# Minibinder variants against shikimate kinase

Target, shikimate kinase: MQTNLNNVVLVGPMGSGKTTVGRRLSEKLGVNFYDADHEIIDKTGVSIDHIFDVEGEEGFRKRESDVLKELCSKDNIVLATGGGAVISKENRFEISKTGSVIYLLSSVDQILRRTAKSKTRPLLENSSNKRKTITDIIEARDPLYREIATIIIDTNEKKLNEVIHEILTHLQR

Starting binder: ERIIRLEDYSPEELRELGRRLGGREAYPALRWMIDHGLGDMEFTYRELFDFYDPAAHLWRREARRQ

Co-folded model of the target and the binder:
């Protein structure tokens, strides 16, 4: 009863499916699901955009760190984190000590689909320079996720149920 | 939730966006993103916040080589 080692934390960039995977995983494990951004919104009563407009980056980062510290102190939860949460060394410490950390890899294609000018247009209209630039951006943050990850799951070309099964296999060993 | 497409912003608007995102290096990072073909991407403010910091790193690295 001295540790919170039963928690599962999902980390990864935009497009990796942290909230969707986290919600389904929590259902399978029979535990509560939390999303750090949603907790910030619930606590403040305003959108993330509003927090940035009023309090700036520093205000948002403080609120994010406070929420993560509180959530990481809970037992038997699944927690989805914001993509930039790992920038803070303090956040990496809190996340890494609370349980199993699952890094959900994201592909250039997933990011392109999420940010496309028209969600229905074919991905082939994007240039190779754009794809390389997005790849470089993803790779720049990759070491921070890998530093704290217990498990790394490639979500590319996998259905949600396949991702969940892979996670459960690793967790139940 | 506000959708941001960088190519729609004037230079003055980009500077203001950069200030709100996180400081003096954000504007060069946003400019770098436009120059590298990301100007037509649709971001939420939250997503852009996560994206610009690595872009600033890459911009600094590119500038140092030149």
């Amino acid at each position: 009863m001295q540790t919170n080692l039963n928690n599962v934390v999902l980390v990864g960039p935009m497009g990796s499916g942290k909230t969707t995977v986290g919600r389904r995983l929590s259902e399978k494990l029979g535990v509560n699901f939390y999303d750090a951004d949603h907790e910030i919104i619930d606590k403040t009563g305003v959108s993330i955009d509003h927090i940035f407009d009023v309090e700036g980056e520093e205000g948002f980062r403080k609120r994010e760190s406070d929420v993560l510290k509180e959530l990481c102190s809970k037992d038997n939860i699944v927690l989805a984190t914001g993509g930039g949460a790992v920038i803070s060394k303090e956040n990496r410490f809190e996340i890494s000590k609370t349980g199993s950390v699952i890094y959900l890899l994201s592909s250039v294609d997933q990011i392109l689909r999420r940010t496309a000018k028209s969600k229905t247009r074919p991905l082939l209209e994007n240039s190779s320079n754009k794809r390389k630039t997005i790849t470089d951006i993803i790779e720049a943050r990759d070491p921070l996720y890998r530093e704290i990850a217990t498990i790394i799951i490639d979500t590319n070309e996998k259905k949600l149920n396949e991702v969940i099964h892979e996670i459960l296999t690793h967790l139940q060993r | 939730e506000r959708i941001i497409r960088l190519e729609d912003y004037s230079p003055e608007e980009l500077r203001e966006l950069g200030r709100r995102l996180g400081g003096r290096e954000a504007y060069p990072a946003l400019r770098w993103m436009i120059d590298h073909g990301l100007g037509d991407m649709e971001f939420t403010y939250r997503e852009l916040f996560d994206f610009y910091d690595p872009a600033a790193h890459l911009w600094r690295r590119e500038a140092r080589r030149q």

All structures and binding effects described here come from computation, not from measurement.

## 1. L38N+D40W

If L38N+D40W is tested, it should come out far behind the parent, here the starting binder. The parent's Leu38 rests against target Lys130, Thr133 and Ile134, and its Asp40 forms a salt bridge with Lys130. The variant has no reliable docked structure. Losing either the hydrophobic side chain or the negative charge could be responsible.

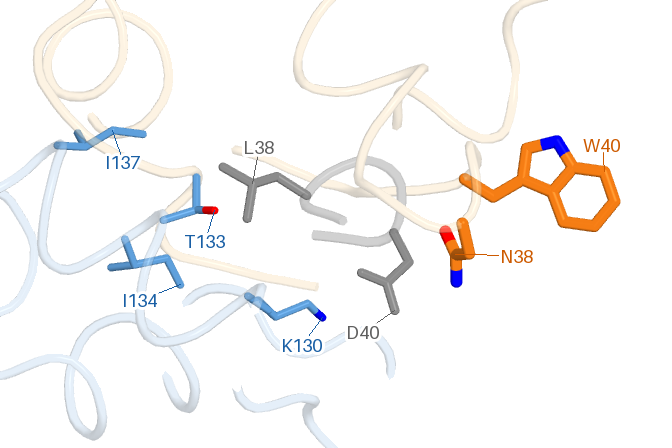
L38N+D40W overlaid on the parent's pose near target Lys130, Thr133, Ile134 and Ile137, with old side chains gray, new ones orange and target residues blue. Each close-up shows one of several predicted models, with close polar atoms joined by dashes; some don't hold up in repeat predictions, and the text doesn't count them.

## 2. L21M

With L21M, the binder is predicted to bind about as strongly as the parent. Leucine and methionine both only graze target Glu57. Elsewhere, binder Asp53 gains contact with target Ile87, while binder Leu38 loses Ile134. The mutation is not kept.

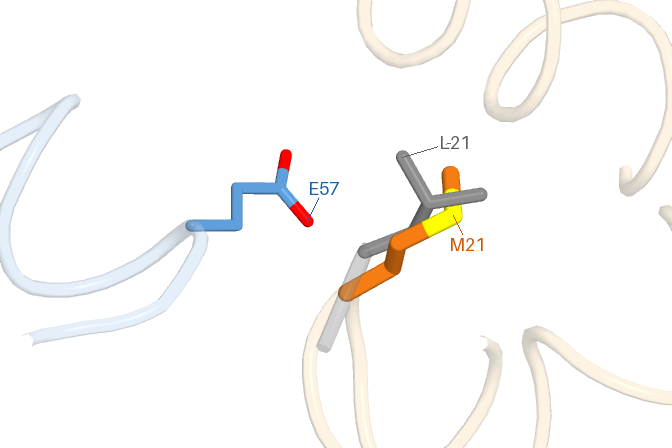
L21M beside target Glu57.

## 3. G22M+F43K

For G22M+F43K, the modelled interface binds far worse. In the parent, loop residue Gly22 skims target Glu57 and Phe43 lies against target Thr115. The variant cannot be placed with confidence. Methionine may restrict a turn that needs glycine, or lysine may poorly replace the aromatic ring.

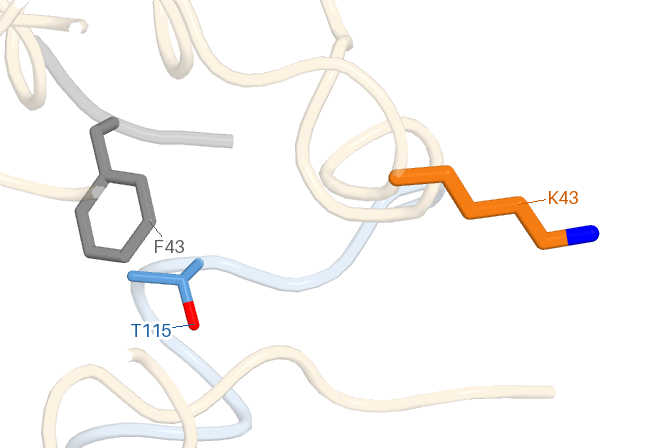
F43K overlaid on the parent's pose near target Thr115.

## 4. L38W

Introducing L38W sharply lowers the predicted affinity. Leucine's contacts with target Lys130, Thr133 and Ile134 give way to an uncertain binding mode. This single mutation suggests that hydrophobicity is not enough here: the indole ring is probably too large for the space leucine fills.

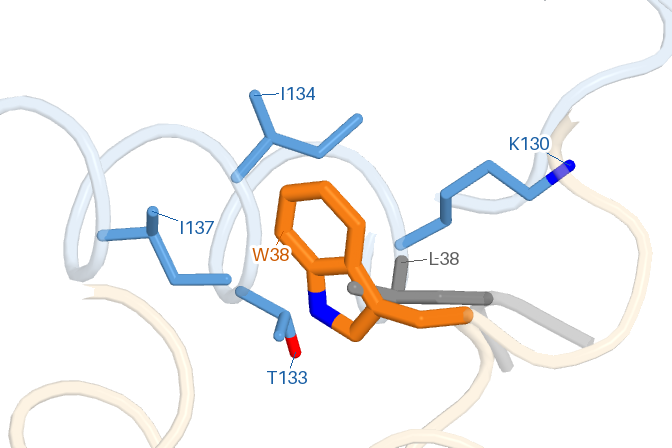
L38W overlaid on the parent's pose near target Lys130, Thr133, Ile134 and Ile137.

## 5. F49Y+F51L

Mutant F49Y+F51L has its computed binding roughly preserved. Tyr49 keeps phenylalanine's contacts with target Phe52, Glu57 and Phe60, loses Arg61 and adds a hydrogen bond to Glu57. Leu51 still meets target Met14 but no longer reaches Ile111 or Ile137. Gains and losses may cancel, and the parent stays.

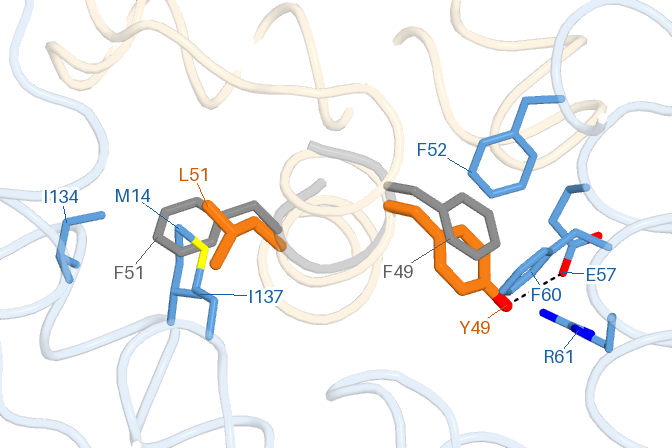
F49Y+F51L among target Met14, Phe52, Glu57, Phe60, Arg61 and Ile137.

## 6. L21F

If you make L21F, predicted binding goes up. The ring lightly brushes target Phe52 as well as Glu57, where leucine grazed only Glu57. Binder Asp53 also gains target Ile87, but it did so with L21M to no benefit. These faint contacts do not clearly explain the gain. L21F joins the parent.

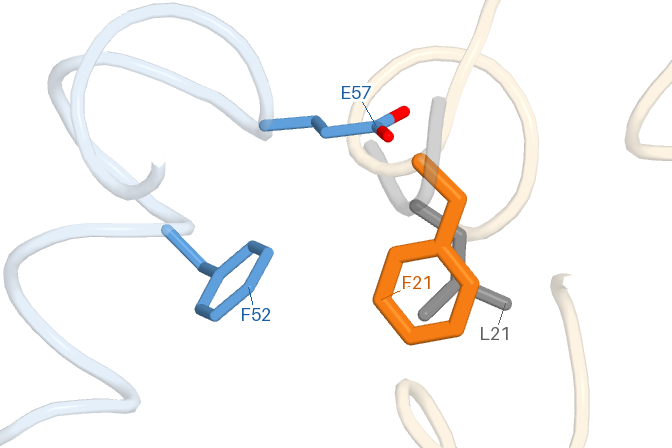
L21F near target Phe52 and Glu57.

## 7. D40R

D40R is expected to fall far behind the parent. The salt bridge from Asp40 to target Lys130 disappears, and arginine makes only glancing contact with target Thr120 and Leu123. Binder Phe43 also loses Thr115. Both replacements tried at position 40 remove its negative charge, suggesting that Lys130 needs an acidic partner.

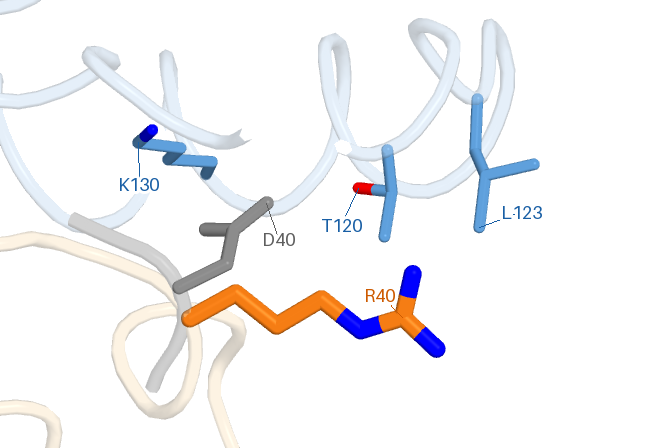
D40R with target Thr120, Leu123 and Lys130.

## 8. E42D+D53E

The E42D+D53E binder is predicted to bind more strongly than the parent. Asp42 keeps the backbone-to-backbone hydrogen bond with target Thr115 but loses Lys117. Glu53 retains aspartate's contact with target Ile87 and salt bridge to Arg141, and adds a salt bridge to Arg61. That extra reach may outweigh both the continuing closeness of negatively charged target Glu57 and a lost hydrogen bond from binder Asp50 to the Gly84 backbone. Both mutations are carried forward.

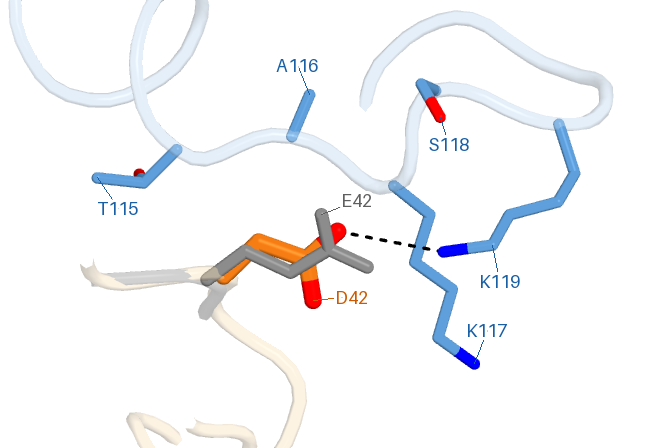
E42D beside the target segment from Thr115 to Lys119.

## 9. E53D

For E53D, the computed interface binds worse. This reversal keeps Asp42, so it isolates position 53. Aspartate still meets target Ile87 and Arg141 but loses the salt bridge to Arg61. Relief from target Glu57's like charge and the return of binder Asp50's bond to Gly84 do not compensate. Glutamate's extra methylene seems to matter, and Glu53 stays.

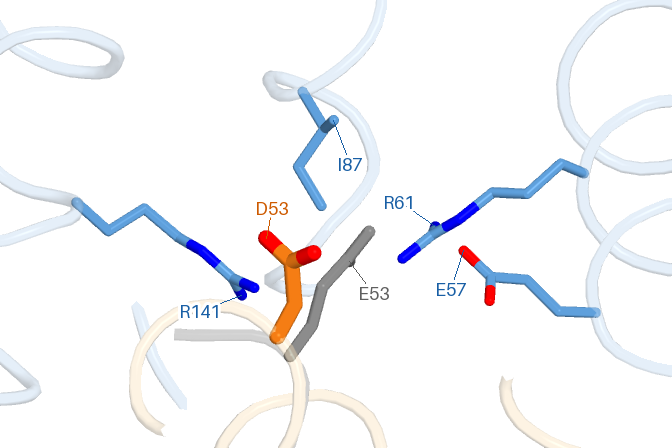
E53D among target Glu57, Arg61, Ile87 and Arg141.

## 10. G37Y+E47A

Introducing G37Y+E47A greatly reduces the predicted affinity, leaving no dependable model of the complex. In the parent, Gly37 just grazes target Lys130, while Glu47 lies against Met14 and pairs with Arg114. Alanine cannot make that salt bridge, and tyrosine may strain the binder's loop. Their effects cannot be separated here.

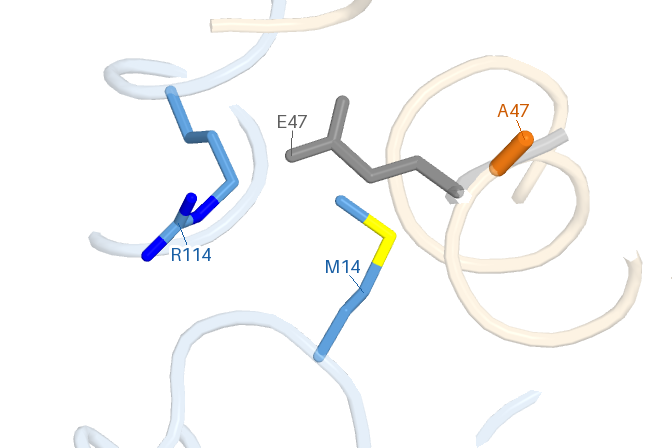
E47A overlaid on the parent's pose near target Met14 and Arg114.

## 11. P54T

P54T leaves modelled binding essentially unchanged. Proline sits against target Ile137 and Arg141, whereas threonine keeps Ile137 and hydrogen bonds to Arg141. Binder Arg2 gains a salt bridge to target Asp49, but binder Phe51 and Ala55 lose Ile134 and Ile137, respectively. The exchange appears even, and Pro54 remains.

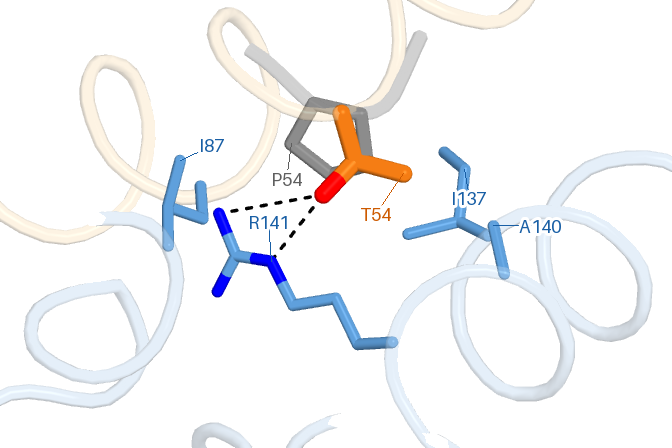
P54T near target Ile87, Ile137, Ala140 and Arg141.

## 12. R2G+A55L

If you make R2G+A55L, predicted binding drops steeply. Glycine loses arginine's marginal contacts with target Asp49 and Asp53, while Leu55 touches target Ile137 as alanine did. Binder Arg5 now approaches the like charge of target Lys117. Weaker attraction or crowding by leucine could contribute, but the contacts hardly account for so large a loss.

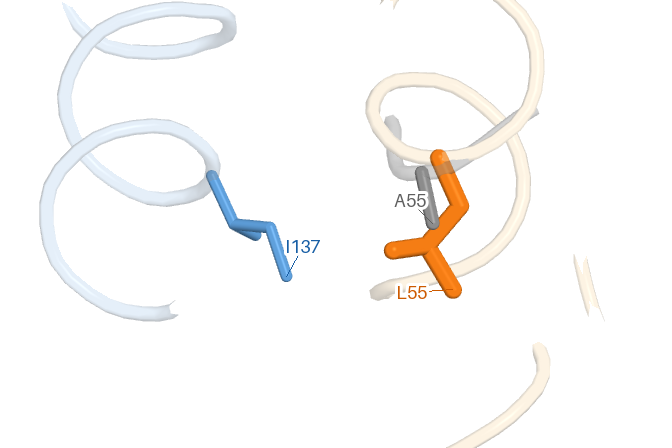
A55L against target Ile137.

## 13. Y45F

Y45F should come out ahead of the parent. Both rings lie against target Asp49 and Phe52, so the contacts offer no explanation. Possibly the tyrosine hydroxyl pays a cost for shedding water without finding a hydrogen-bond partner. Phe45 is carried forward.

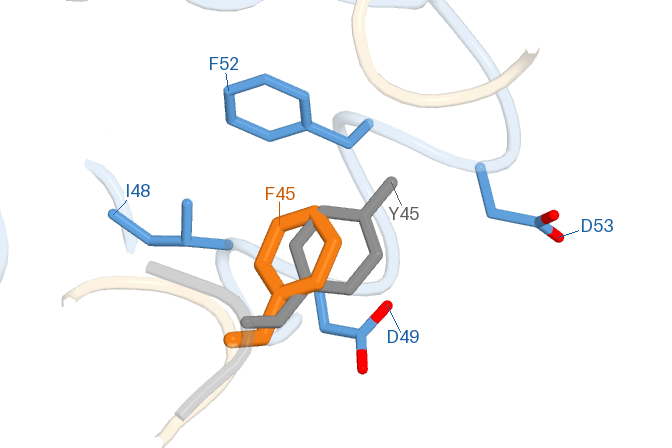
Y45F near target Ile48, Asp49, Phe52 and Asp53.

## 14. D42E+H57P

With D42E+H57P, the binder is predicted to bind more weakly than the parent. Glu42 keeps the backbone hydrogen bond to target Thr115 and regains Lys117. Neither histidine nor proline at binder position 57 touches the target consistently. Proline may disturb the binder's third helix, although this pair does not isolate that effect.

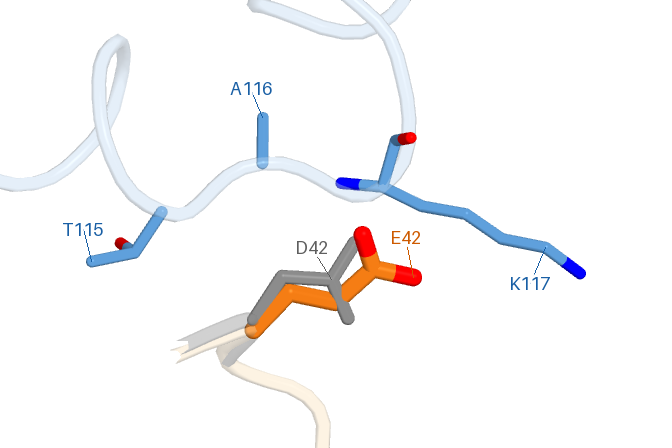
D42E beside target Thr115, Ala116 and Lys117.

## 15. R20Q+H57E

For R20Q+H57E, the modelled interface binds better. Gln20 replaces arginine's salt bridge to target Asp49 with a hydrogen bond. Binder Glu57 forms a salt bridge with target Arg141, where histidine had no lasting contact. Binder Asp42 also gains Lys117 and Asp50 bonds to the Gly83 backbone, while Phe49 loses Arg61. The new charge pair is a plausible contributor, but neither mutation is tested alone. Both join the parent.

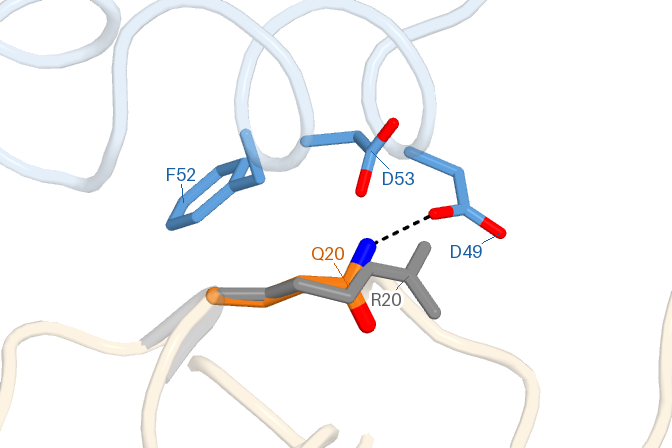
R20Q near target Asp49, Phe52 and Asp53.

## 16. F51W+P54V

Introducing F51W+P54V lowers the predicted affinity. Trp51 meets the same target residues as phenylalanine (Met14, Ile111, Ile134 and Ile137), and Val54 keeps proline's Ile137 and Arg141. Binder Gln20 gains hydrogen bonds, but Asp42 loses its backbone bond to target Thr115 and its contact with Lys117. The bulkier ring or the loss of proline may shift the binder's seating.

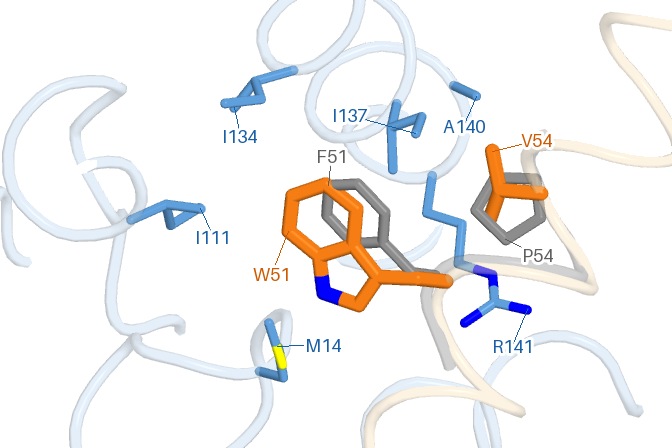
F51W+P54V among target Met14, Ile111, Ile134, Ile137 and Arg141.

## 17. E47D

Mutant E47D largely preserves the computed binding. Like glutamate, aspartate touches target Met14 and forms a salt bridge with Arg114. Charge seems to matter more than length here, unlike at position 53. The parent keeps Glu47.

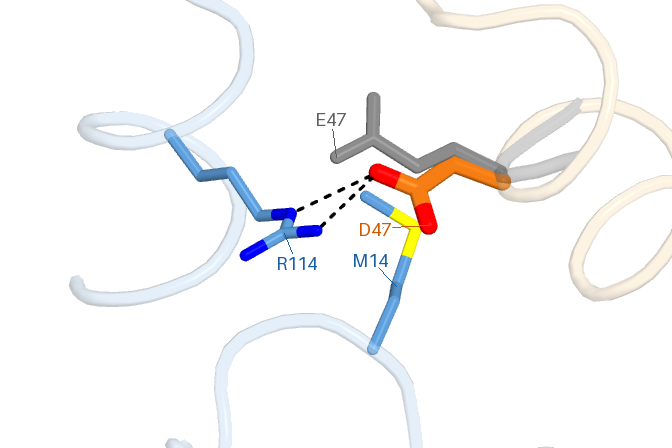
E47D beside target Met14 and Arg114.

## 18. M41D

If you make M41D, predicted binding falls sharply. Methionine rests against target Thr115, Lys130 and Ile134. Aspartate adds a hydrogen bond to Thr115 and a salt bridge to Lys130, but loses Ile134. Binder Phe43 also loses Met14, and Arg2 and Gln20 both lose Asp49. The new polar bonds probably cannot repay the cost of placing a charge in a largely nonpolar spot. Met41 stays.

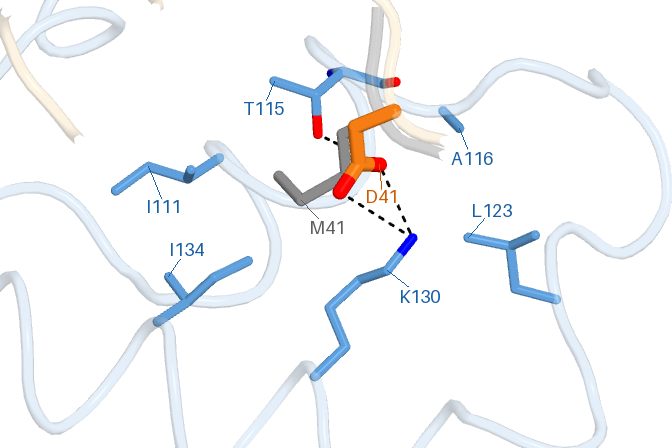
M41D among target Ile111, Thr115, Leu123, Lys130 and Ile134.

## What the predictions favor

The best design is the variant from trial 15, carrying R20Q+L21F+E42D+Y45F+D53E+H57E. Its interface is modelled with confidence, and it is predicted to bind far better than the starting binder.

Final binder: ERIIRLEDYSPEELRELGRQFGGREAYPALRWMIDHGLGDMDFTFRELFDFYEPAAELWRREARRQ

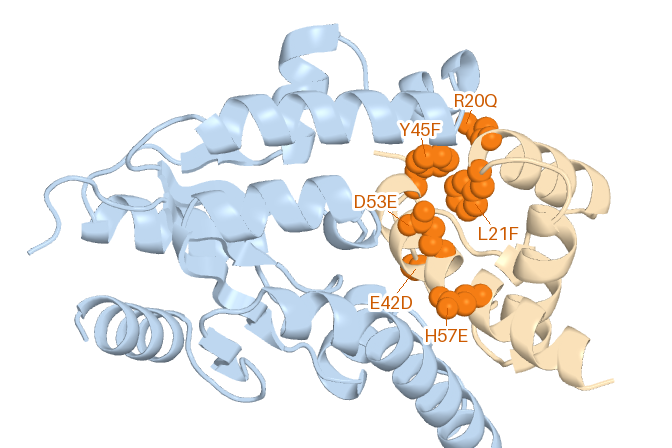
The final complex, with the target pale blue, the binder pale orange and side chains that differ from the start shown as orange spheres.

The predictions favor well-fitted hydrophobic side chains over target Met14, Ile111, Thr115, Ile134 and Ile137, supplied by binder Leu38, Met41, Phe43 and Phe51. Around target Phe52, they favor aromatic rings at binder positions 45 and 49, with phenylalanine preferred to tyrosine at 45. Phenylalanine also does best at nearby position 21.

They favor acids facing the target's basic residues: binder Asp40 for Lys130, either acid at 47 for Arg114, and the longer Glu53 for Arg61. Binder Glu57 pairs with Arg141, though its benefit is seen only together with Gln20. Binder Arg46, never varied, supplies the opposite charge to target Asp37 and Glu64, and the backbone at binder position 42 bonds to Thr115.

The clearest things to avoid are tryptophan at binder position 38, arginine at 40, and aspartate at 41 or 53. Replacing the loop glycines at 22 and 37, enlarging Ala55 and placing proline at 57 are also suspect, though each is tried only alongside another mutation. An added hydrogen bond or salt bridge is not expected to help reliably when it costs hydrophobic contact.